# Substitutions in a minibinder against a CDGSH-type zinc finger protein

The starting design was a 77-residue minibinder that met its target, an iron-binding zinc finger CDGSH type domain-containing protein, through an N-terminal loop and two helices.

Target sequence: MSKVREYESEKITVRFDAKRCIHAERCVHGLPQVFDAKSRPWIQPGGAAAEQIAEVIHRCPTGALTYERKDGGPAEPVPDGPPEIRVVSDGPLYVRGSIEVVDHEGRAVDTGPRAALCRCGASKNKPFCDNTHLETGFSDA

Starting binder sequence: QNRIRAGKYDGTAELYLESVRDDFIAKNRITSPRLRAALAVAQRRFLRDFAKSGEALSNGQLRTRFEAAMREVVRAQ

Co-folded model of the target and the binder:
Amino acid sequence: MSKVREYESEKITVRFDAKRCIHAERCVHGLPQVFDAKSRPWIQPGGAAAEQIAEVIHRCPTGALTYERKDGGPAEPVPDGPPEIRVVSDGPLYVRGSIEVVDHEGRAVDTGPRAALCRCGASKNKPFCDNTHLETGFSDA
Amino acid sequence: QNRIRAGKYDGTAELYLESVRDDFIAKNRITSPRLRAALAVAQRRFLRDFAKSGEALSNGQLRTRFEAAMREVVRAQ
């Protein structure tokens, strides 16, 4: 099972699953005072308001970043309607919403409300995208 | 973008490689402390070489290359 790392402030816990991160860079560009990939620890949740951190985490396409508010603020919203699956050009499926992924043995795979799923067939972390589609030349053309 | 850039993302690369090593140890049922230590050395060497390379690699590329390096360590024992 994937090791999930926790990073805490008084107001928010941020969780990071490195195996699900595809380096979309939305976090490091959105809040560089909190997300600094060259630092150890690379996430410093005390660097911004918990609401700002939550908003940036929502932009992560893969669910590698999740959070828990400790300040009474809301949990990540999960839309009630059908989940959205966005086909990324030459790449994965970005899924948002309430889904259940069931593997080929009938076991539930916990994805959370944001996931990037392999479309190319060559990921080393199936069902999740690991950017191997870039190596295979996978193309919609 | 969508790649780990050597020298810029070394902290997240280290966390990813550690996860790959843990998976490899579990999959291959490696219990020898000597071999586990050798794999940890291989990870540090791999990360150092990656950091100097100037490359930008996907997680898949990193996994494939690091797993090959770990297989060589196992074979050499």

All structures and binding outcomes described here were computed, and none was measured.

The binder's N-terminal loop ran past target H23, E25 and A37. Its first helix formed salt bridges with target K3, R5, K19 and R40, while the start of its third helix met target C21, K124, D130 and E135. Each step altered the baseline, the best design up to that point, and was compared with it.

## Step 1: R to F at position 3, Y to N at 16 and S to G at 58

Binder R3 rested on target L134, Y16 lay against target A18 and K19, and S58 touched target N131 and hydrogen-bonded to target E135. The predicted verdict was a severely impaired binder. No reliable placement emerged, so blame could not be divided among the substitutions, which were discarded.

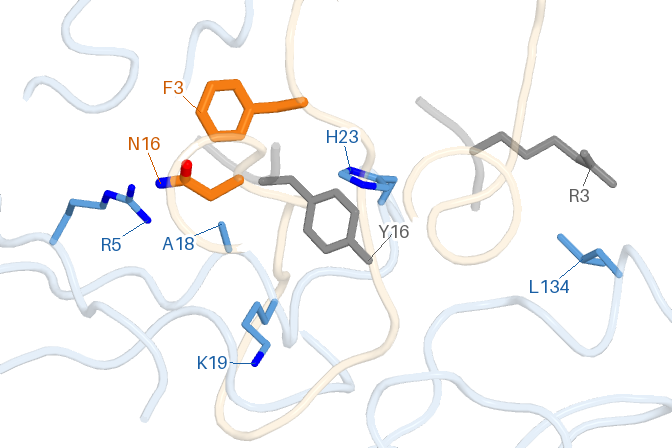
R to F at 3 and Y to N at 16, laid onto the earlier pose near target A18, K19 and L134, with old side chains gray, new ones orange and target residues blue. Throughout, dashed lines are the polar contacts of just the one model drawn; the discussion ignores those that don't recur across predictions.

## Step 2: R to E at position 3, K to M at 8 and R to I at 63

Besides R3, this step replaced binder K8, which grazed target A37 and K38, and R63, which touched target K124 and lay near the like-charged target K19. The bottom line was much poorer predicted binding. The model could not position the variant with confidence, no single cause could be identified, and the baseline stood.

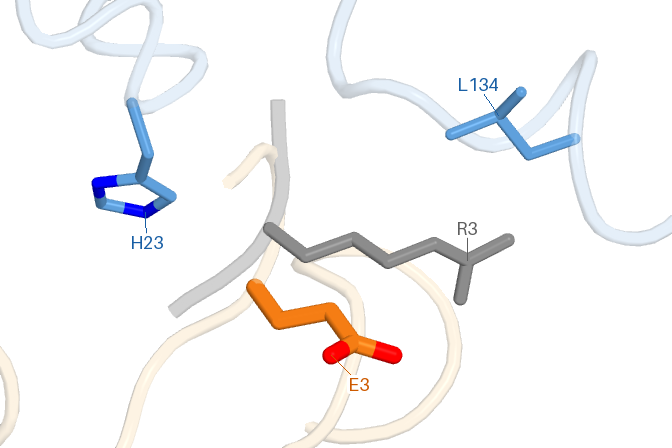
R to E at binder position 3, with target H23 and L134.

## Step 3: L to Q at position 47, S to R at 58 and N to Y at 59

Binder L47, in the second helix, brushed target R40. N59, next to S58 and its bond to target E135, hydrogen-bonded to target H23 and the backbone of target C21, and touched target D130. The computed verdict was strongly unfavorable. Without a dependable pose there were no new contacts to interpret, and all three were dropped.

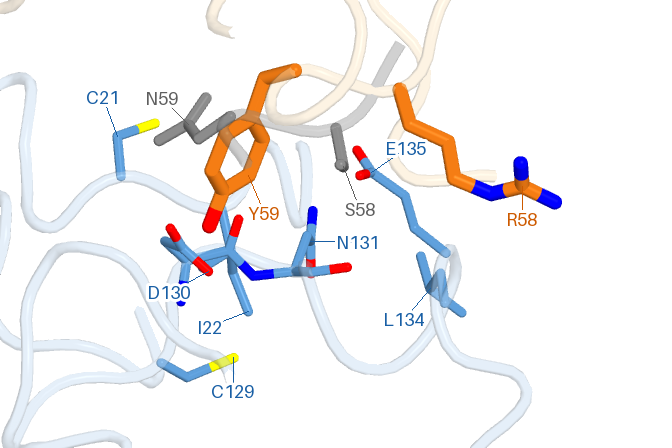
S to R at 58 and N to Y at 59, with target C21, D130, N131 and E135.

## Step 4: Y to L at position 16

Binder Y16, in the first helix, covered target A18 and K19. The leucine variant was predicted to be a badly impaired binder and was rejected. Its placement was uncertain, but leucine may have lacked the reach and flat face that tyrosine offered these residues.

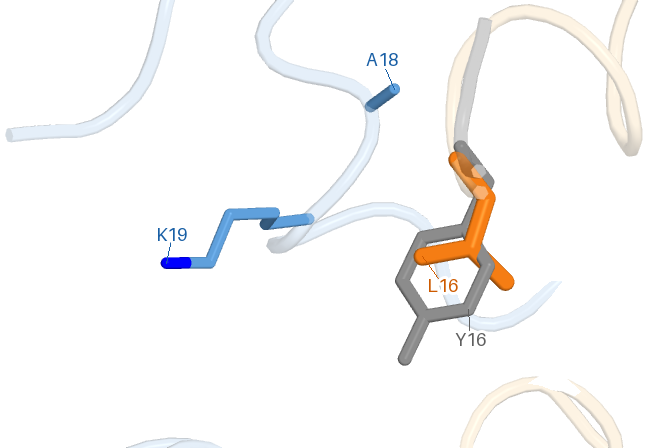
Y to L at 16, laid onto the earlier pose beside target A18 and K19.

## Step 5: N to Y at position 59

The hydrogen-bonding binder N59, beside target C21, H23 and D130, was now replaced alone. Predicted binding was far poorer, with no trustworthy pose, and asparagine stayed. A bulky ring probably could not reproduce the small amide's bonds in that space. This substitution would have sufficed to explain step 3.

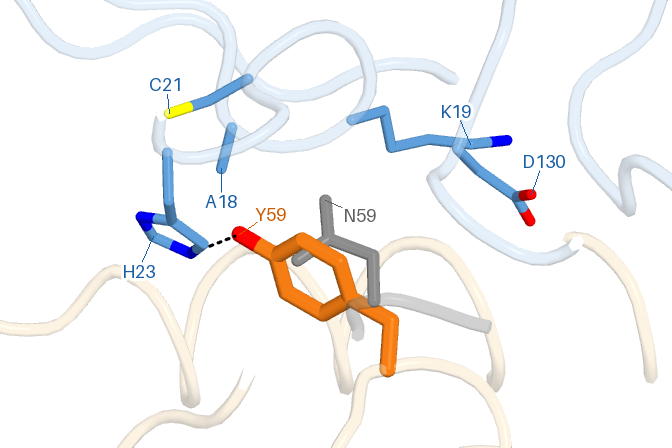
N to Y at binder position 59, with target C21, H23 and D130.

## Step 6: E to Q at position 14

Binder E14, in the first helix, formed a salt bridge with target R40. For glutamine, the modelled verdict was sharply unfavorable, and the baseline was kept. No convincing complex was obtained. Because glutamine preserves nearly the same shape, the missing negative charge was the likely cause.

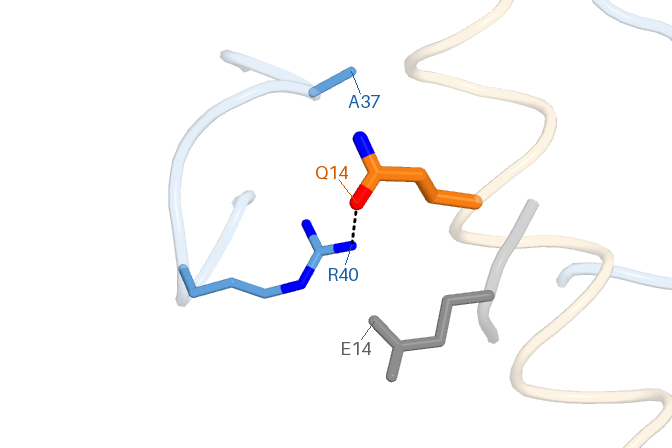
E to Q at binder position 14, with target A37 and R40.

## Step 7: K to E at position 8

Binder K8, in the N-terminal loop, made only glancing contact with target A37 and K38. The variant was predicted to be an improved binder and became the baseline. E8 made no steady contact, so direct interactions did not explain the gain. Reversing a positive charge near target K38 may have helped at a distance.

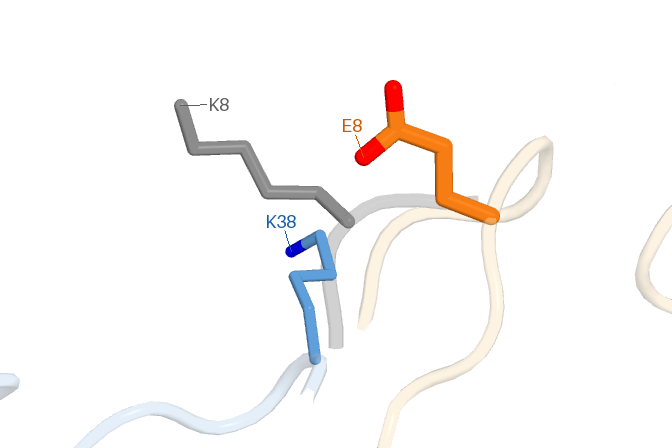
K to E at 8 near target K38, with the old binder laid onto the new pose.

## Step 8: R to W at position 63

Binder R63, in the third helix, touched target K124 and placed its positive charge near target K19. The result was improved predicted binding, and tryptophan was carried forward. W63 lay against both lysines, and binder R3 gained a salt bridge with target E135. The neutral ring probably relieved repulsion while giving the lysines' hydrocarbon stems a broad surface.

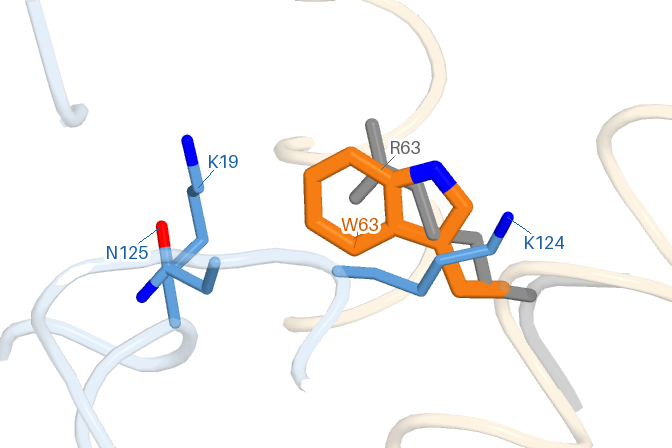
R to W at binder position 63, with target K19, K124 and N125.

## Step 9: S to D at position 19

Binder S19, in the first helix, rested against target K19. The computed verdict on aspartate was neutral, and serine remained. D19 kept that contact and added a salt bridge with target R5. The cost of stripping water from the charged groups may have offset their attraction.

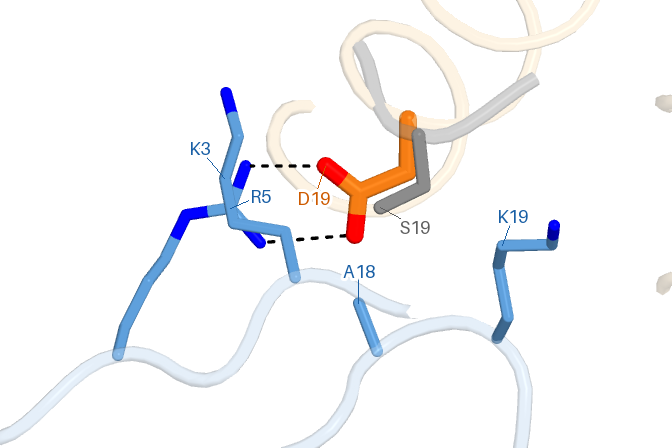
S to D at binder position 19, with target K3, R5 and K19.

## Step 10: N to Q at position 2, R to H at 3 and T to E at 64

Binder N2 made backbone hydrogen bonds with target H23 and N131, R3 touched target L134 and paired with target E135, and T64 skimmed target K124. The prediction was a greatly impaired binder, which was set aside. Q2 lost the bond to target H23, binder H3 traded the salt bridge for a hydrogen bond, and E64 remained peripheral. A loosened N-terminal loop was plausible, but no substitution was isolated.

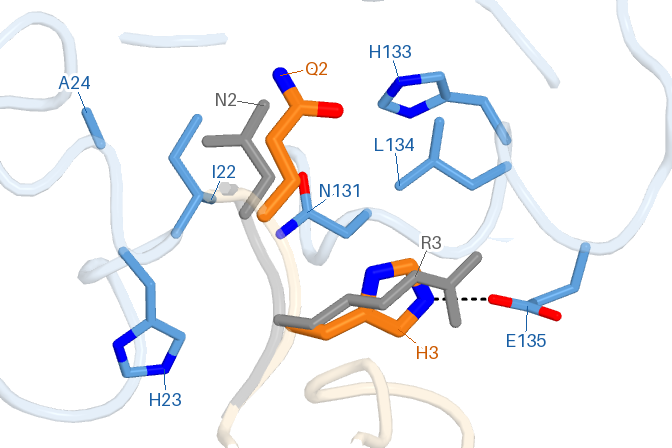
N to Q at 2 and R to H at 3, with target H23, N131, L134 and E135.

## Step 11: G to Q at position 11, L to D at 15 and S to D at 19

Along the binder's first helix, G11 now only grazed target A37, L15 lay on target R5 and F16, and S19 touched target K19. Taken together, the substitutions improved predicted binding, and all three entered the baseline. Q11 lay against target W42 and hydrogen-bonded to its backbone, while D15 and D19 both formed salt bridges with target R5. Since D19 alone had made little difference, the gain probably required Q11, D15 or both.

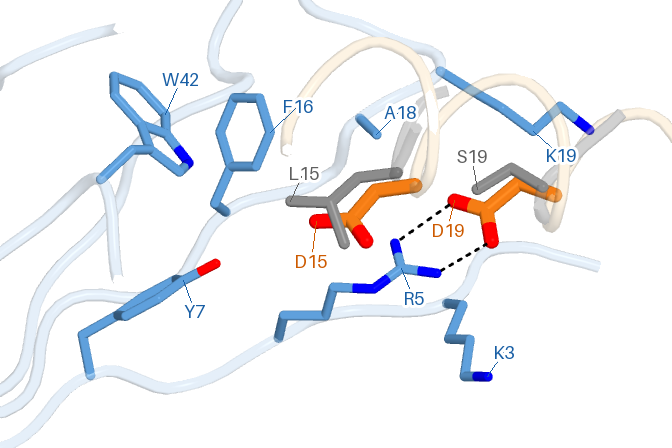
L to D at 15 and S to D at 19, with target K3, R5, F16 and K19.

## Step 12: R to L at position 3

Binder R3 held a salt bridge with target E135. With leucine, the predicted verdict was neutral, and arginine was retained. L3 merely brushed target H23, while binder N2 and Q61 gained hydrogen bonds to target N131 and E135, respectively. The bridge thus appeared dispensable, perhaps because these bonds compensated.

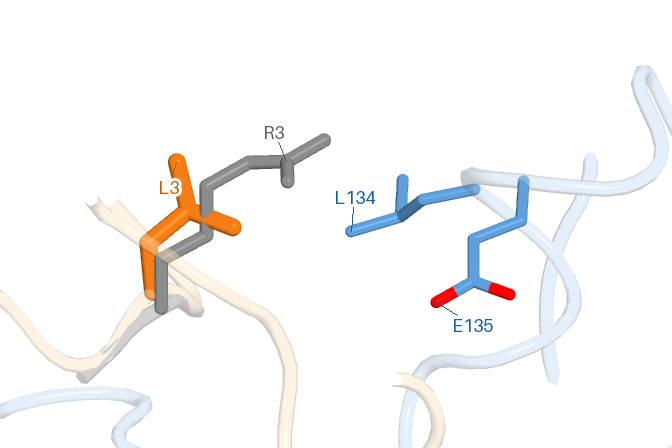
R to L at binder position 3, with target L134 and E135.

## Step 13: Y to T at position 9, Q to L at 11 and Y to W at 16

Binder Y9 lay across target H23, E25 and A37, hydrogen-bonding to E25. Q11 bonded to the backbone of target W42, and Y16 covered target A18 and K19. The model indicated a heavily impaired binder, so the baseline held. T9 scarcely reached the target, L11 met target A37, R40, P41 and W42 but lacked glutamine's side-chain bond, and W16 no longer touched target K19. Any of these losses could have outweighed the new polar contacts elsewhere.

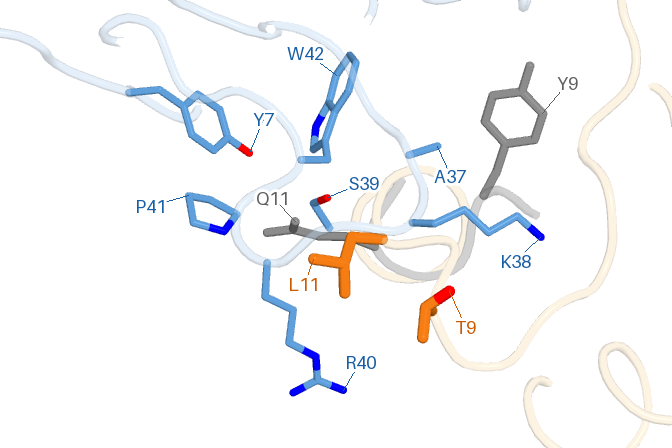
Y to T at 9 and Q to L at 11, with target A37, K38, R40 and W42.

## Step 14: Q to R at position 1

The binder's terminal Q1 leaned on target E25. Predicted binding was essentially unaffected, and glutamine stayed. R1 made the same contact without forming a salt bridge, perhaps because a chain end is too mobile to hold one.

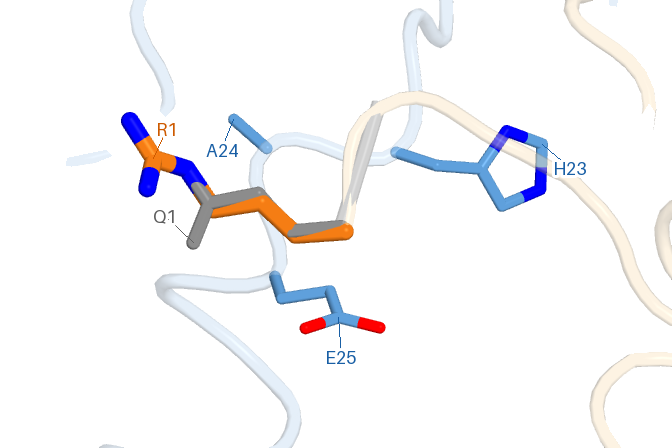
Q to R at binder position 1, with target H23, A24 and E25.

## Step 15: G to E at position 60

Binder G60, near the start of the third helix, shared a backbone hydrogen bond with target D130. The computed verdict was markedly unfavorable, and glycine was kept. E60 lost that bond, touched target T132 and approached the like-charged target E135. Binder Y9 also left target H23 and E25 for K38 and R40, suggesting that added bulk and repulsion had shifted the binder.

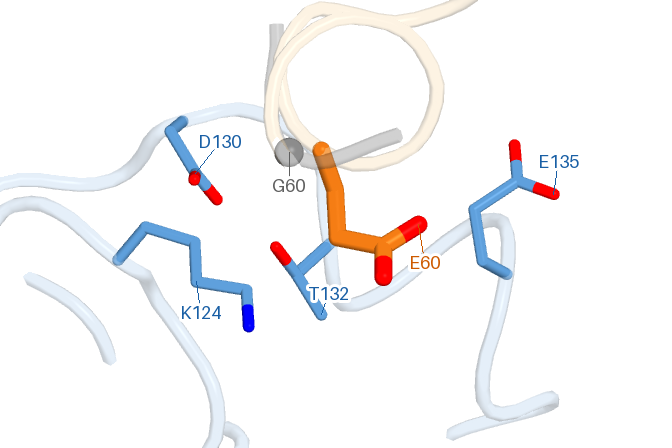
G to E at binder position 60, with target D130, T132 and E135.

## Step 16: D to E at position 15

Binder D15 sat against target R5 in a salt bridge. The glutamate variant was predicted to be a much weaker binder and was discarded. E15 kept the bridge and reached target K3, but binder Y9 lost target E25 and Q11 lost its bond to target W42. The extra methylene may have preserved the charge pair at the cost of displacing the helix.

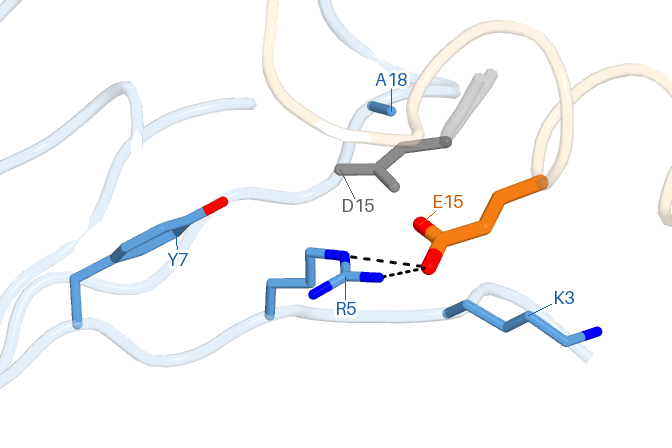
D to E at binder position 15, with target K3, R5 and Y7.

## Step 17: W to R at position 63

Binder W63 by now lay against target K19, K124 and N125. Restoring arginine gave poorer predicted binding, so tryptophan remained. R63 again placed a positive charge near target K19, and binder Y9 left target H23 and E25. Although binder E8 gained a salt bridge with target K38, the result supported the interpretation of step 8.

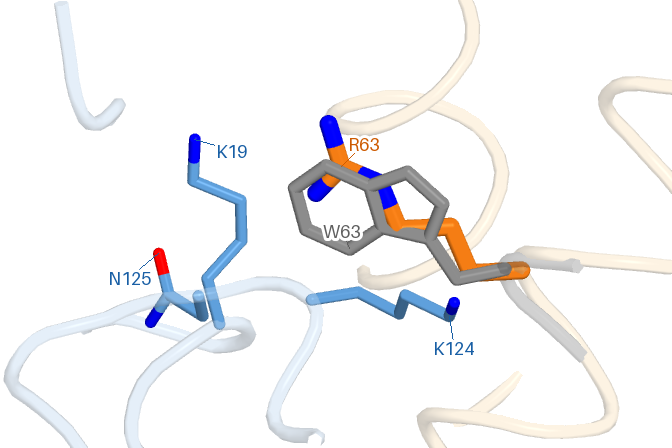
W to R at binder position 63, with target K19, K124 and N125.

## The final design and the preferences of the target

The best design was that of step 11, carrying K to E at position 8, G to Q at 11, L to D at 15, S to D at 19 and R to W at 63. It had a confidently modelled interface and was predicted to bind far better than the starting design.

Final binder sequence: QNRIRAGEYDQTAEDYLEDVRDDFIAKNRITSPRLRAALAVAQRRFLRDFAKSGEALSNGQLWTRFEAAMREVVRAQ

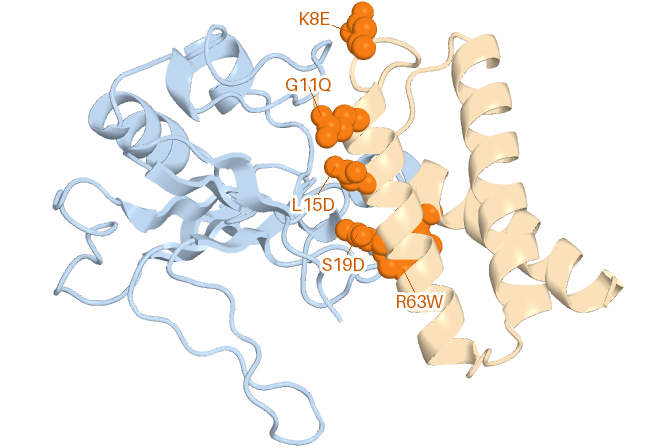
The final complex, with the target pale blue, the binder pale orange and side chains that differ from the start as orange spheres.

The predictions favored an acidic first helix facing target K3, R5, K19 and R40. Binder position 14 needed its charge, and position 15 favored aspartate over the longer glutamate. Binder E18 and D23 also formed salt bridges but were never varied. Nearby, the predictions favored glutamate over lysine at position 8 and, as part of a combined change, glutamine at 11 against target W42.

Aromatic residues were favored beside the target's lysines, with tyrosine at binder position 16 and tryptophan at 63. Binder Y9 against target H23 and E25 also appeared valuable, although it was never replaced alone. Near target C21 and D130, the predictions favored the small, hydrogen-bonding binder N59 and G60.

Binder positions 1, 3 and 19 each tolerated a single substitution, and gaining or losing a salt bridge did not by itself decide an outcome. The features to avoid, according to the predictions, were positive charge beside target K19 or K38, a bulky ring at binder position 59, an acid at 60, and leucine in place of tyrosine at 16.